# Fitting a nanobody to a Pseudoalteromonas peptidase domain

An arginine sits in a surface loop of our target, offering a positive tip for a salt bridge and a long stem for a ring to lean on. Nearby lie a short strand and an acidic loop. The target is a Peptidase S24/S26A/S26B/S26C domain-containing protein from Pseudoalteromonas, and the binder is a nanobody. Every structure here is a model and every binding outcome a prediction, with nothing measured.

Target sequence: MALIISNFNKLNNYADLPSGVSGLIEKNKDATFYGIASGRSMEGVGIFDGDLLLIDRSARVRQGDVIVVVYNGQFVCKIADLKNNQLVSASDDYPPVKIKESDEYNLEGVVTSSVRMHRGSVKGTL

Starting nanobody: QVQLQESGGGLVQPGGSLRLSCAASGTDKILKQLGWYRQAPGKERELVASISKYGASLYAESVEGRFTISRDNVKNTLYLQMNSLKPEDTAMYYCRDFQSKSWGQGTQVTVSS

A model of the two together, with the target as the first chain:
Amino acid sequence: MALIISNFNKLNNYADLPSGVSGLIEKNKDATFYGIASGRSMEGVGIFDGDLLLIDRSARVRQGDVIVVVYNGQFVCKIADLKNNQLVSASDDYPPVKIKESDEYNLEGVVTSSVRMHRGSVKGTL
Amino acid sequence: QVQLQESGGGLVQPGGSLRLSCAASGTDKILKQLGWYRQAPGKERELVASISKYGASLYAESVEGRFTISRDNVKNTLYLQMNSLKPEDTAMYYCRDFQSKSWGQGTQVTVSS
Repeated sequence: MALIISNFNKLNNYADLPSGVSGLIEKNKDATFYGIASGRSMEGVGIFDGDLLLIDRSARVRQGDVIVVVYNGQFVCKIADLKNNQLVSASDDYPPVKIKESDEYNLEGVVTSSVRMHRGSVKGTL
Repeated sequence: QVQLQESGGGLVQPGGSLRLSCAASGTDKILKQLGWYRQAPGKERELVASISKYGASLYAESVEGRFTISRDNVKNTLYLQMNSLKPEDTAMYYCRDFQSKSWGQGTQVTVSS
């Protein structure tokens, strides 16, 4: 026996997006930085290998934000756990990283959106 | 050879405000990441807030909504506006440049009734 369930909400009117999809997700163009997600450490927050990330370099980090930091010269994504002064991944495979005075982390910004291509890829289009 | 000099500390009543400054010298580059730390007697130094050269900021939960970090990239100067001060904010406040790992000498903030 099969049950058919409607499983998405449509916008009331697609034509009412004021600047298309880019206007919805790119609010601070002068501070926006783009990246391509790599690996599996952020799957717990719905970010998958190959996704386009929109990063606001001027944003204030809030508890639970996905952020981009530079660690040992490489960009990495973490979840800000400010209540415990630590950065965590969305994967059990990686331990939390305490924010200490000796750490080499540099904050790049807050991930405000991700875009996943279901046909083709972001990397292939570039 | 980045040198950092804090100023603006002092004695203030609970609920009061102070504005700290940190002047950076010894470089003509815009410093990538700057922060304020504090250390109360008998406690470890803790991060208060940090800010990137693009303005991305991060605050300790204990100061959220009360403190505002800002910077002037032309002057290489870091600021901390501290409002609604509490006795728990009493500490020596230090400016830090994350790249060079430099610290200032500190400026004392004392909040007492």

Numbering runs sequentially along each chain, without an antibody scheme. Edits are always in the binder, and each design is built on the running best and compared with it.

## Y59->F

Q: Binder Y59, in CDR2, leans on that arginine, target R60. What happens without its hydroxyl?

A: Predicted binding stays about the same. F59 also rests on R60, suggesting that the hydroxyl adds little. The starting design remains the running best.

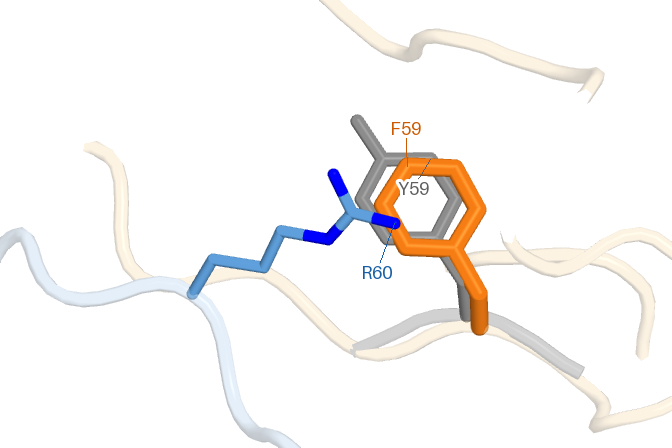
Y59->F beside target R60, with the old side chain gray, the new one orange and target residues blue. Each close-up shows one of several predicted models, with close polar atoms joined by dashes; some don't hold up in repeat predictions, and the text doesn't count them.

## K29->R/K32->E/K53->I

Q: Binder K29 and K32 in CDR1 and K53 in CDR2 have no steady target contact. Does replacing them matter?

A: The trio is predicted to leave binding essentially unchanged and is not kept. The replacements also stay clear of the target, which probably explains why even a charge reversal passes unnoticed.

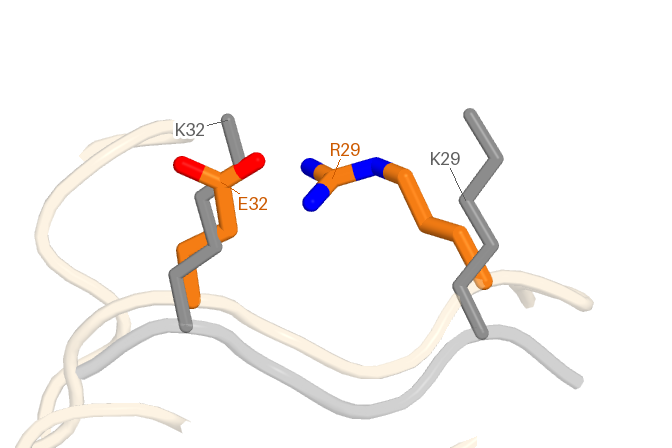
K32->E and K29->R, with no target residue close enough to draw.

## S52->G/L58->F/F98->Y

Q: In CDR2, S52 grazes target R57 and L107, while L58 sits against target V61 and L82. F98, in CDR3, brushes target Y105 and N106. How does changing all three go?

A: It is predicted to impair binding, and the edits are dropped. No reliable pose emerges. Phenylalanine may crowd the hydrophobic patch at V61, or glycine may loosen CDR2, but the effects cannot be separated.

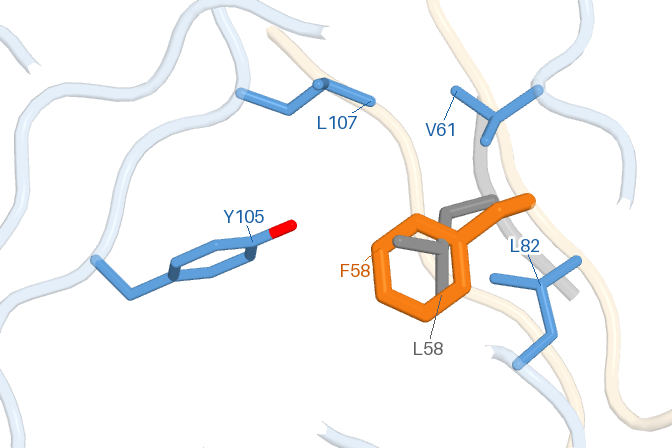
L58->F among target V61, L82, Y105 and L107.

## Y59->H

Q: Binder Y59 rests on target R60. What about a smaller, more polar ring?

A: Histidine is predicted to improve binding, and H59 joins the running best. It lies against R60 as tyrosine did, so the contacts don't explain the gain. A compact ring may simply fit beside the arginine more comfortably.

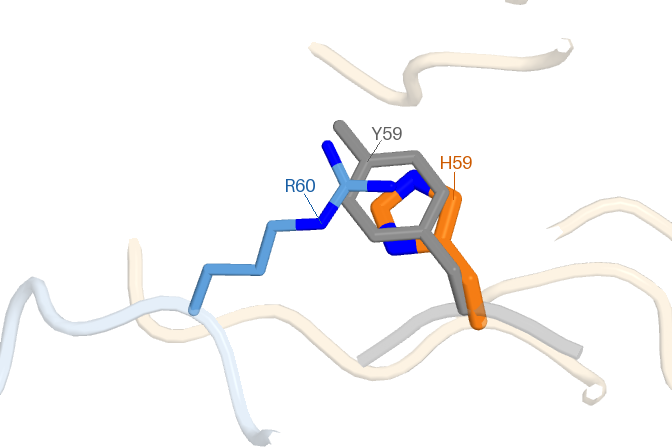
Y59->H beside target R60.

## R96->K

Q: R96, in CDR3, only just reaches target D103 in the acidic loop. How does lysine compare?

A: Little changes in predicted binding, so R96 stays. K96 does form a salt bridge with D103, but an exposed ion pair may earn little more than it costs in lost hydration.

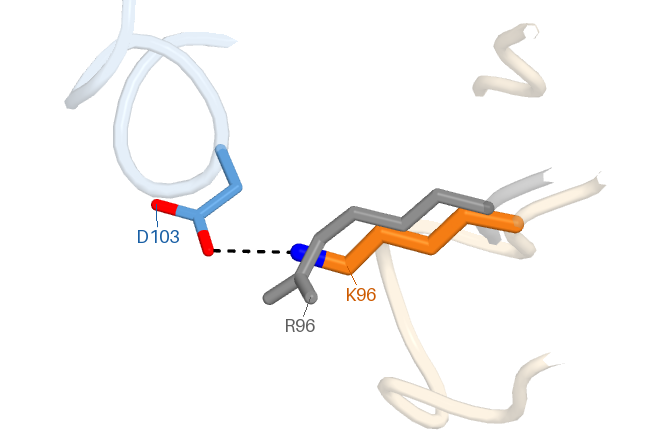
R96->K near target D103.

## Q33->I

Q: Q33, in CDR1, lies against target N106 and L107 and hydrogen-bonds to the L107 backbone. What does a hydrophobic side chain do here?

A: It is predicted to impair binding severely and is discarded. I33 still touches both residues but cannot make the hydrogen bond. The likely cost is a backbone group on the target strand left without its polar partner.

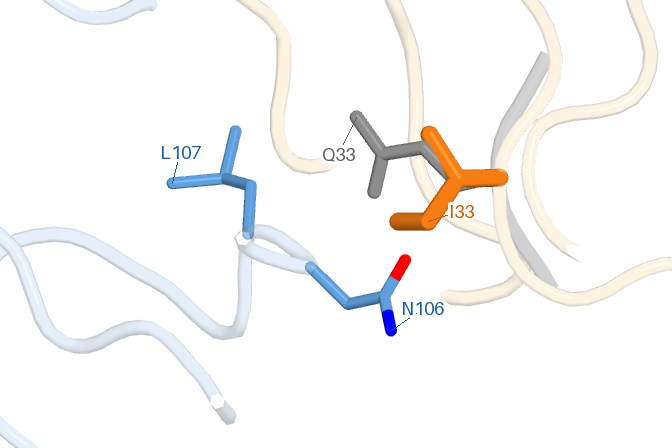
Q33->I against target N106 and L107.

## Y54->E/H59->W

Q: In CDR2, Y54 leans on target R57 and H59 on target R60. Do these arginines suit an acid and a larger ring?

A: The pair is predicted to impair binding, and neither edit is kept. E54 touches R57 without forming a salt bridge. W59 still meets R60, but the bridge from binder E64 to R60 disappears. The bulky indole may displace that pairing, though losing the Y54 ring could also contribute.

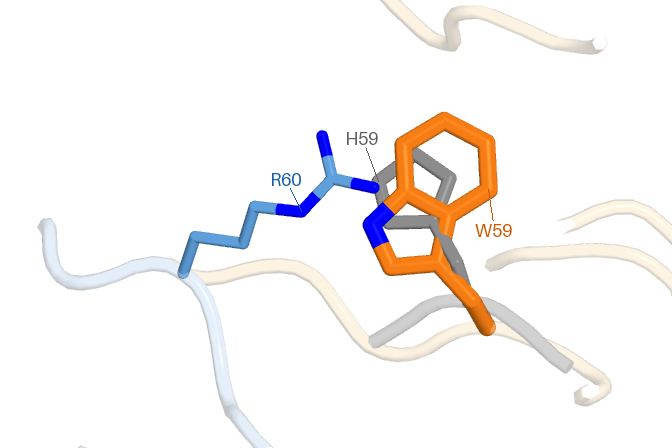
H59->W beside target R60.

## Q99->N

Q: Q99, in CDR3, has no steady hold on the target. What follows from shortening it?

A: Predicted binding holds about level, and Q99 stays. N99 grazes target N106. Elsewhere, binder L58 picks up target I99 while binder A56 loses target S58, small shifts that seem to add up to little.

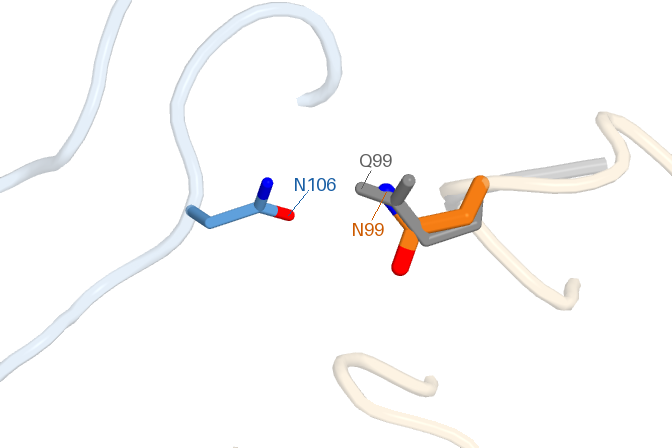
Q99->N near target N106.

## A56->S

Q: A56, in CDR2, makes a backbone-to-backbone hydrogen bond with target R57 and nestles against target S58 and L107. What does adding a hydroxyl do?

A: The edit is predicted to impair binding, so alanine stays. S56 keeps those contacts and even adds a hydrogen bond to the backbone of target A59. Tucking a hydroxyl into this snug spot beside a leucine probably costs more than the bond returns.

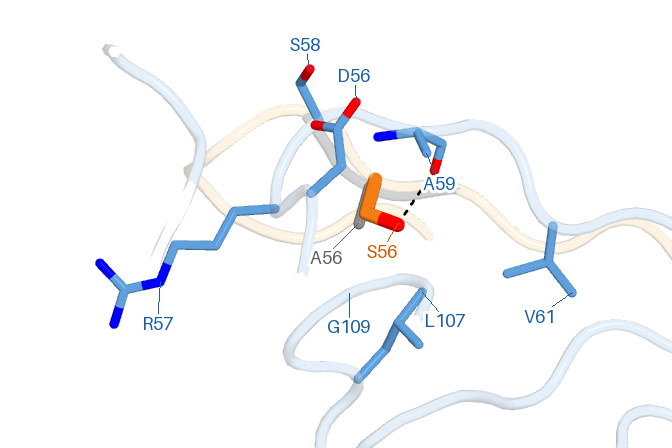
A56->S among target R57, S58, A59 and L107.

## A56->S/L58->I/Q99->E

Q: Binder A56 sits by target R57, S58 and L107, binder L58 covers target V61 and L82, and binder Q99 has no steady partner. How does the serine fare in company?

A: Together the edits are predicted to impair binding and are set aside. S56 again bonds to the target A59 backbone, I58 keeps leucine's partners, and E99 finds none. The serine could account for the loss, given its result alone.

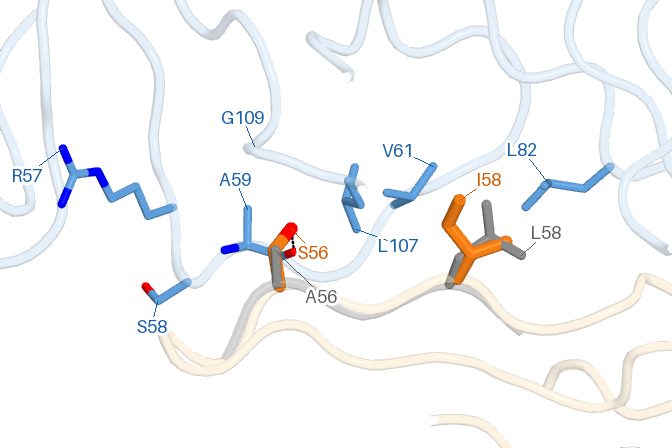
A56->S and L58->I near target R57, A59, V61, L82 and L107.

## Y54->H/A56->I/S57->K

Q: Binder Y54 and A56 both meet target R57, and binder S57 pairs its backbone with those of target A59 and V61. What happens when this stretch of CDR2 is rewritten?

A: A large drop in binding is predicted, and the running best stands. The model cannot place the binder with confidence. One plausible cause is that isoleucine at 56 holds the paired backbones apart, while lysine adds positive charge near two target arginines.

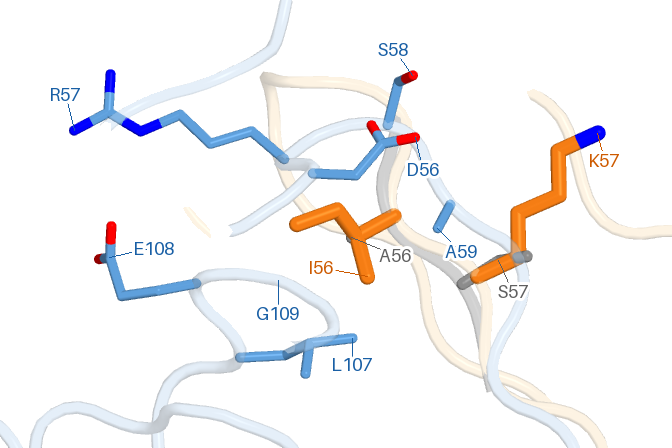
A56->I and S57->K laid onto the earlier design's pose, near target R57, S58, A59 and L107.

## S57->Y/H59->D

Q: Binder S57 bonds through its backbone to target A59 and V61, and binder H59 rests on target R60. What if the ring moves to 57 and an acid takes 59?

A: This arrangement is predicted to impair binding and is not adopted. Y57 keeps the backbone bonds and touches R60, D59 forms a salt bridge with R60, and binder K101 gains a hydrogen bond to the target S102 backbone. These favorable-looking contacts leave the loss unexplained.

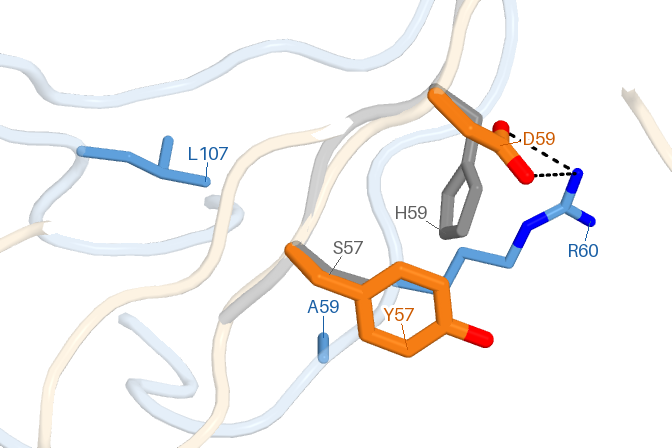
S57->Y and H59->D near target A59, R60 and L107.

## G55->Q/S57->E/L58->M

Q: In CDR2, G55 skims target R57, S58 and A59, S57 pairs with the target loop's backbone, and L58 covers target V61 and L82. How do longer side chains fare?

A: They are predicted to impair binding sharply and are dropped. No dependable pose is found. Glycine may permit a turn that glutamine resists, although any of the three edits could be responsible.

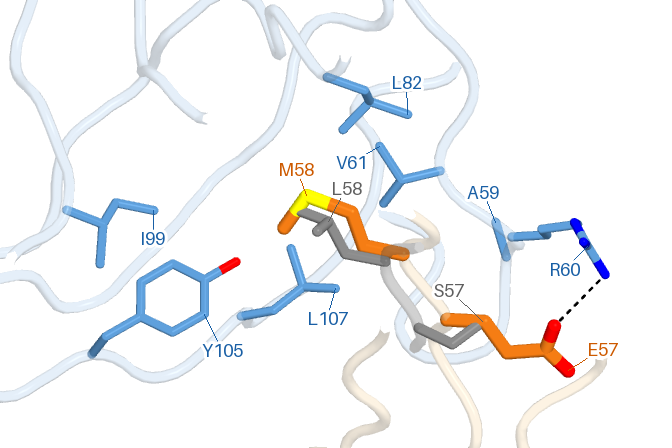
S57->E and L58->M near target A59, R60, V61 and L82.

## K32->E/K101->L

Q: Neither K32 in CDR1 nor K101 in CDR3 contacts the target steadily. What comes of an acid at one and a leucine at the other?

A: The combination is predicted to improve binding, and both edits enter the running best. L101 lies against target E104, and E32 grazes target N106. Binder Q33 now also reaches target Y105, while binder A56 loses target S58. Leucine may cover the nonpolar stem of E104. K32->E appeared earlier in a neutral trio, which hints at leucine's role without isolating it.

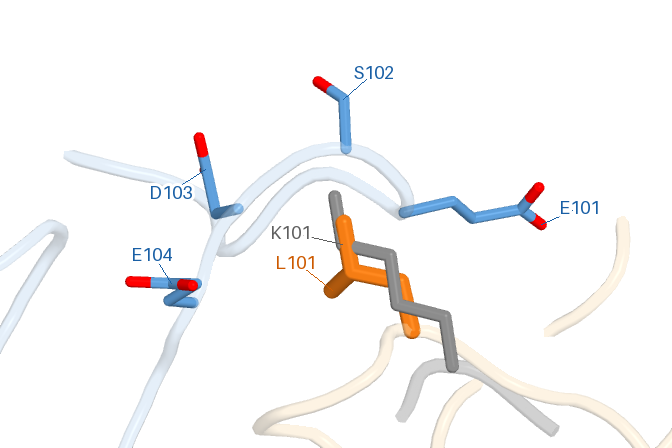
K101->L beside target E101, S102, D103 and E104.

## E32->M/L58->F/F98->V

Q: Binder E32 brushes target N106, binder L58 meets target V61 and L82, and binder F98 now rests on target Y105. What does this hydrophobic reshuffle do?

A: It is predicted to impair binding heavily, and none of it carries forward. The pose becomes uncertain, as in the other design containing F58. Crowding there is plausible, but so is the loss of the aromatic partner for Y105.

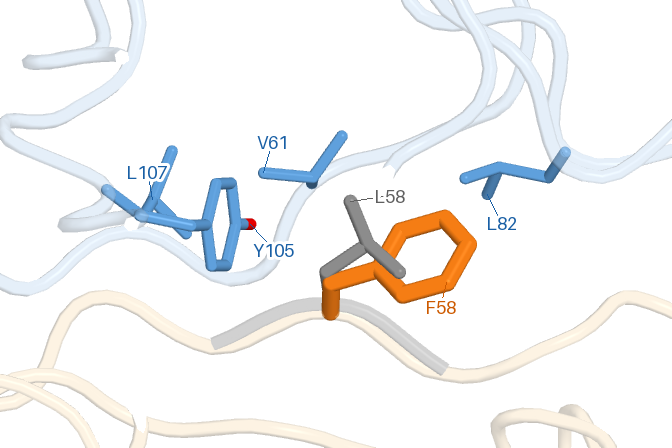
L58->F laid onto the earlier design's pose, among target V61, L82, Y105 and L107.

## Q33->F/S50->T/L58->T

Q: Binder Q33 spans target Y105 to L107 and bonds to the L107 backbone. In CDR2, S50 grazes target Y105 and L58 covers target V61 and L82. How do a ring and two threonines compare?

A: Predicted binding falls steeply, so the running best is retained. No convincing pose remains to inspect. Like isoleucine, phenylalanine cannot supply glutamine's hydrogen bond, which makes it a suspect, though the threonines may share the cost.

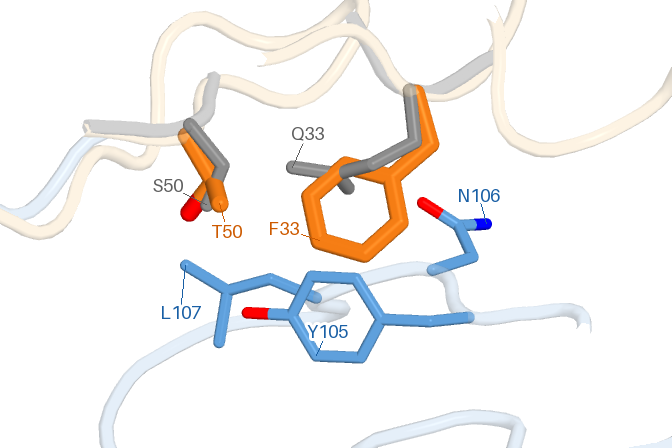
Q33->F and S50->T laid onto the earlier design's pose, beside target Y105, N106 and L107.

## L58->A/R96->K

Q: Binder L58 touches target V61 and L82, and binder R96 now hydrogen-bonds to the backbone of target E101. What if both shrink?

A: No appreciable change in binding is predicted, and the edits are left behind. A58 keeps V61 but loses L82, K96 preserves the backbone bond, and binder L47 gains target N85. Leucine's full reach appears dispensable.

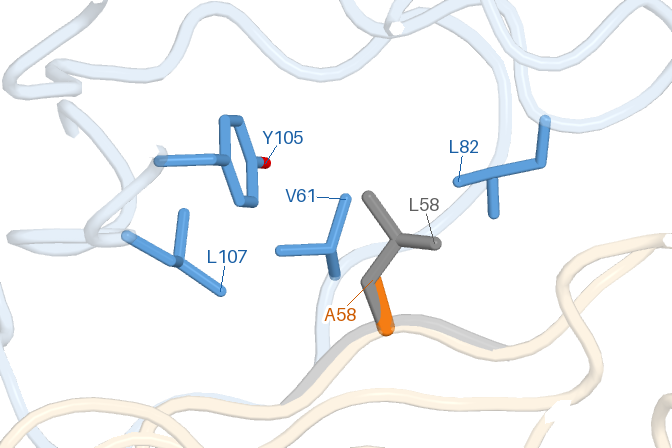
L58->A among target V61, L82, Y105 and L107.

## S52->Y

Q: S52, in CDR2, lightly touches target R57, N106 and L107. What does tyrosine make of this position?

A: This single edit is predicted to impair binding drastically, and serine stays. The model settles on no trustworthy pose. Serine's light contacts probably reflect a narrow gap between the target's loop and strand, too tight for a ring.

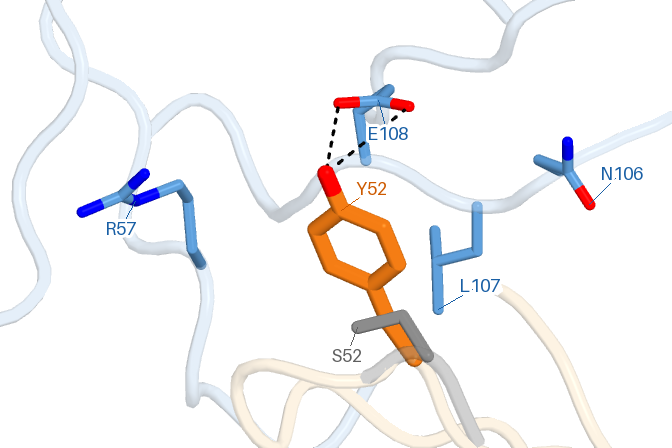
S52->Y near target R57, N106, L107 and E108.

## L31->P/L58->A/Q99->N

Q: L31, in CDR1, has no steady target contact. Binder L58 meets target V61 and L82, and binder Q99 now skims target E104, Y105 and N106. How do these three edits combine?

A: They are predicted to improve binding, and all are kept. N99 hydrogen-bonds to target N106, A58 touches V61, and P31 stays off the target. The new bond may help, and proline may stiffen CDR1. Still, N99 and A58 each appeared in a neutral design before and P31 is never tested alone, so the credit belongs to the group.

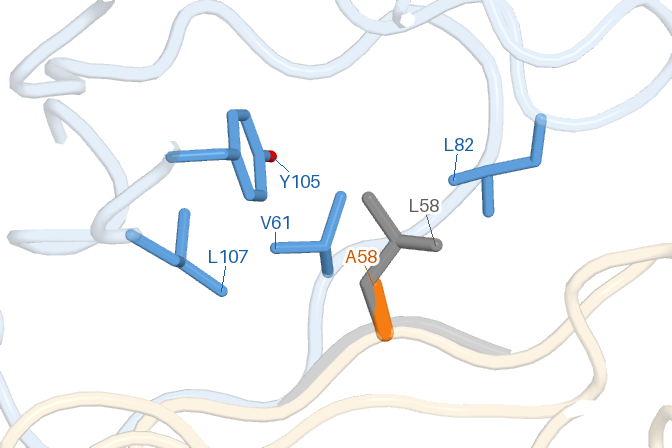
L58->A among target V61, L82, Y105 and L107.

## The resulting nanobody

The best design overall carries L31->P/K32->E/L58->A/Y59->H/Q99->N/K101->L. It is predicted to bind far better than the start, with moderate confidence in the modeled interface.

Final sequence: QVQLQESGGGLVQPGGSLRLSCAASGTDKIPEQLGWYRQAPGKERELVASISKYGASAHAESVEGRFTISRDNVKNTLYLQMNSLKPEDTAMYYCRDFNSLSWGQGTQVTVSS

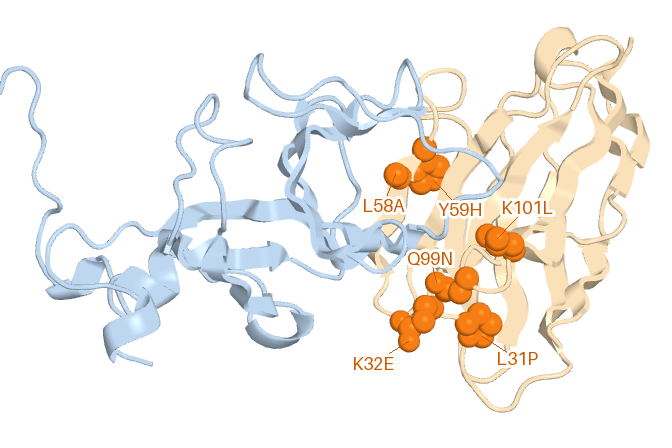
The whole final complex, with the target pale blue, the binder pale orange and side chains that differ from the start as orange spheres.

## What this target wants

Along the target loop from R57 to V61, the predictions favor close backbone pairing with binder positions 56 and 57, with alanine preferred over serine at 56. Binder Y54 leans on target R57, while target R60 suits a compact histidine at 59 and a salt bridge from framework E64. Alanine at 58 appears sufficient against target V61.

On the target strand from Y105 to L107, they favor glutamine at 33, apparently for its hydrogen bond to the backbone. Binder F98 rests on target Y105, and binder N99 bonds to target N106. At the acidic loop, the best model places binder L101 against target E104, while binder R45, R96 and W103 gather around target E101.

The clearest things to avoid are a hydrophobic replacement at 33, a large ring at 52 and a hydroxyl at 56. Phenylalanine at 58 and wholesale enlargement of residues 55 to 57 also look unfavorable, though only combinations test them. An extra salt bridge or hydrogen bond does not by itself ensure better predicted binding.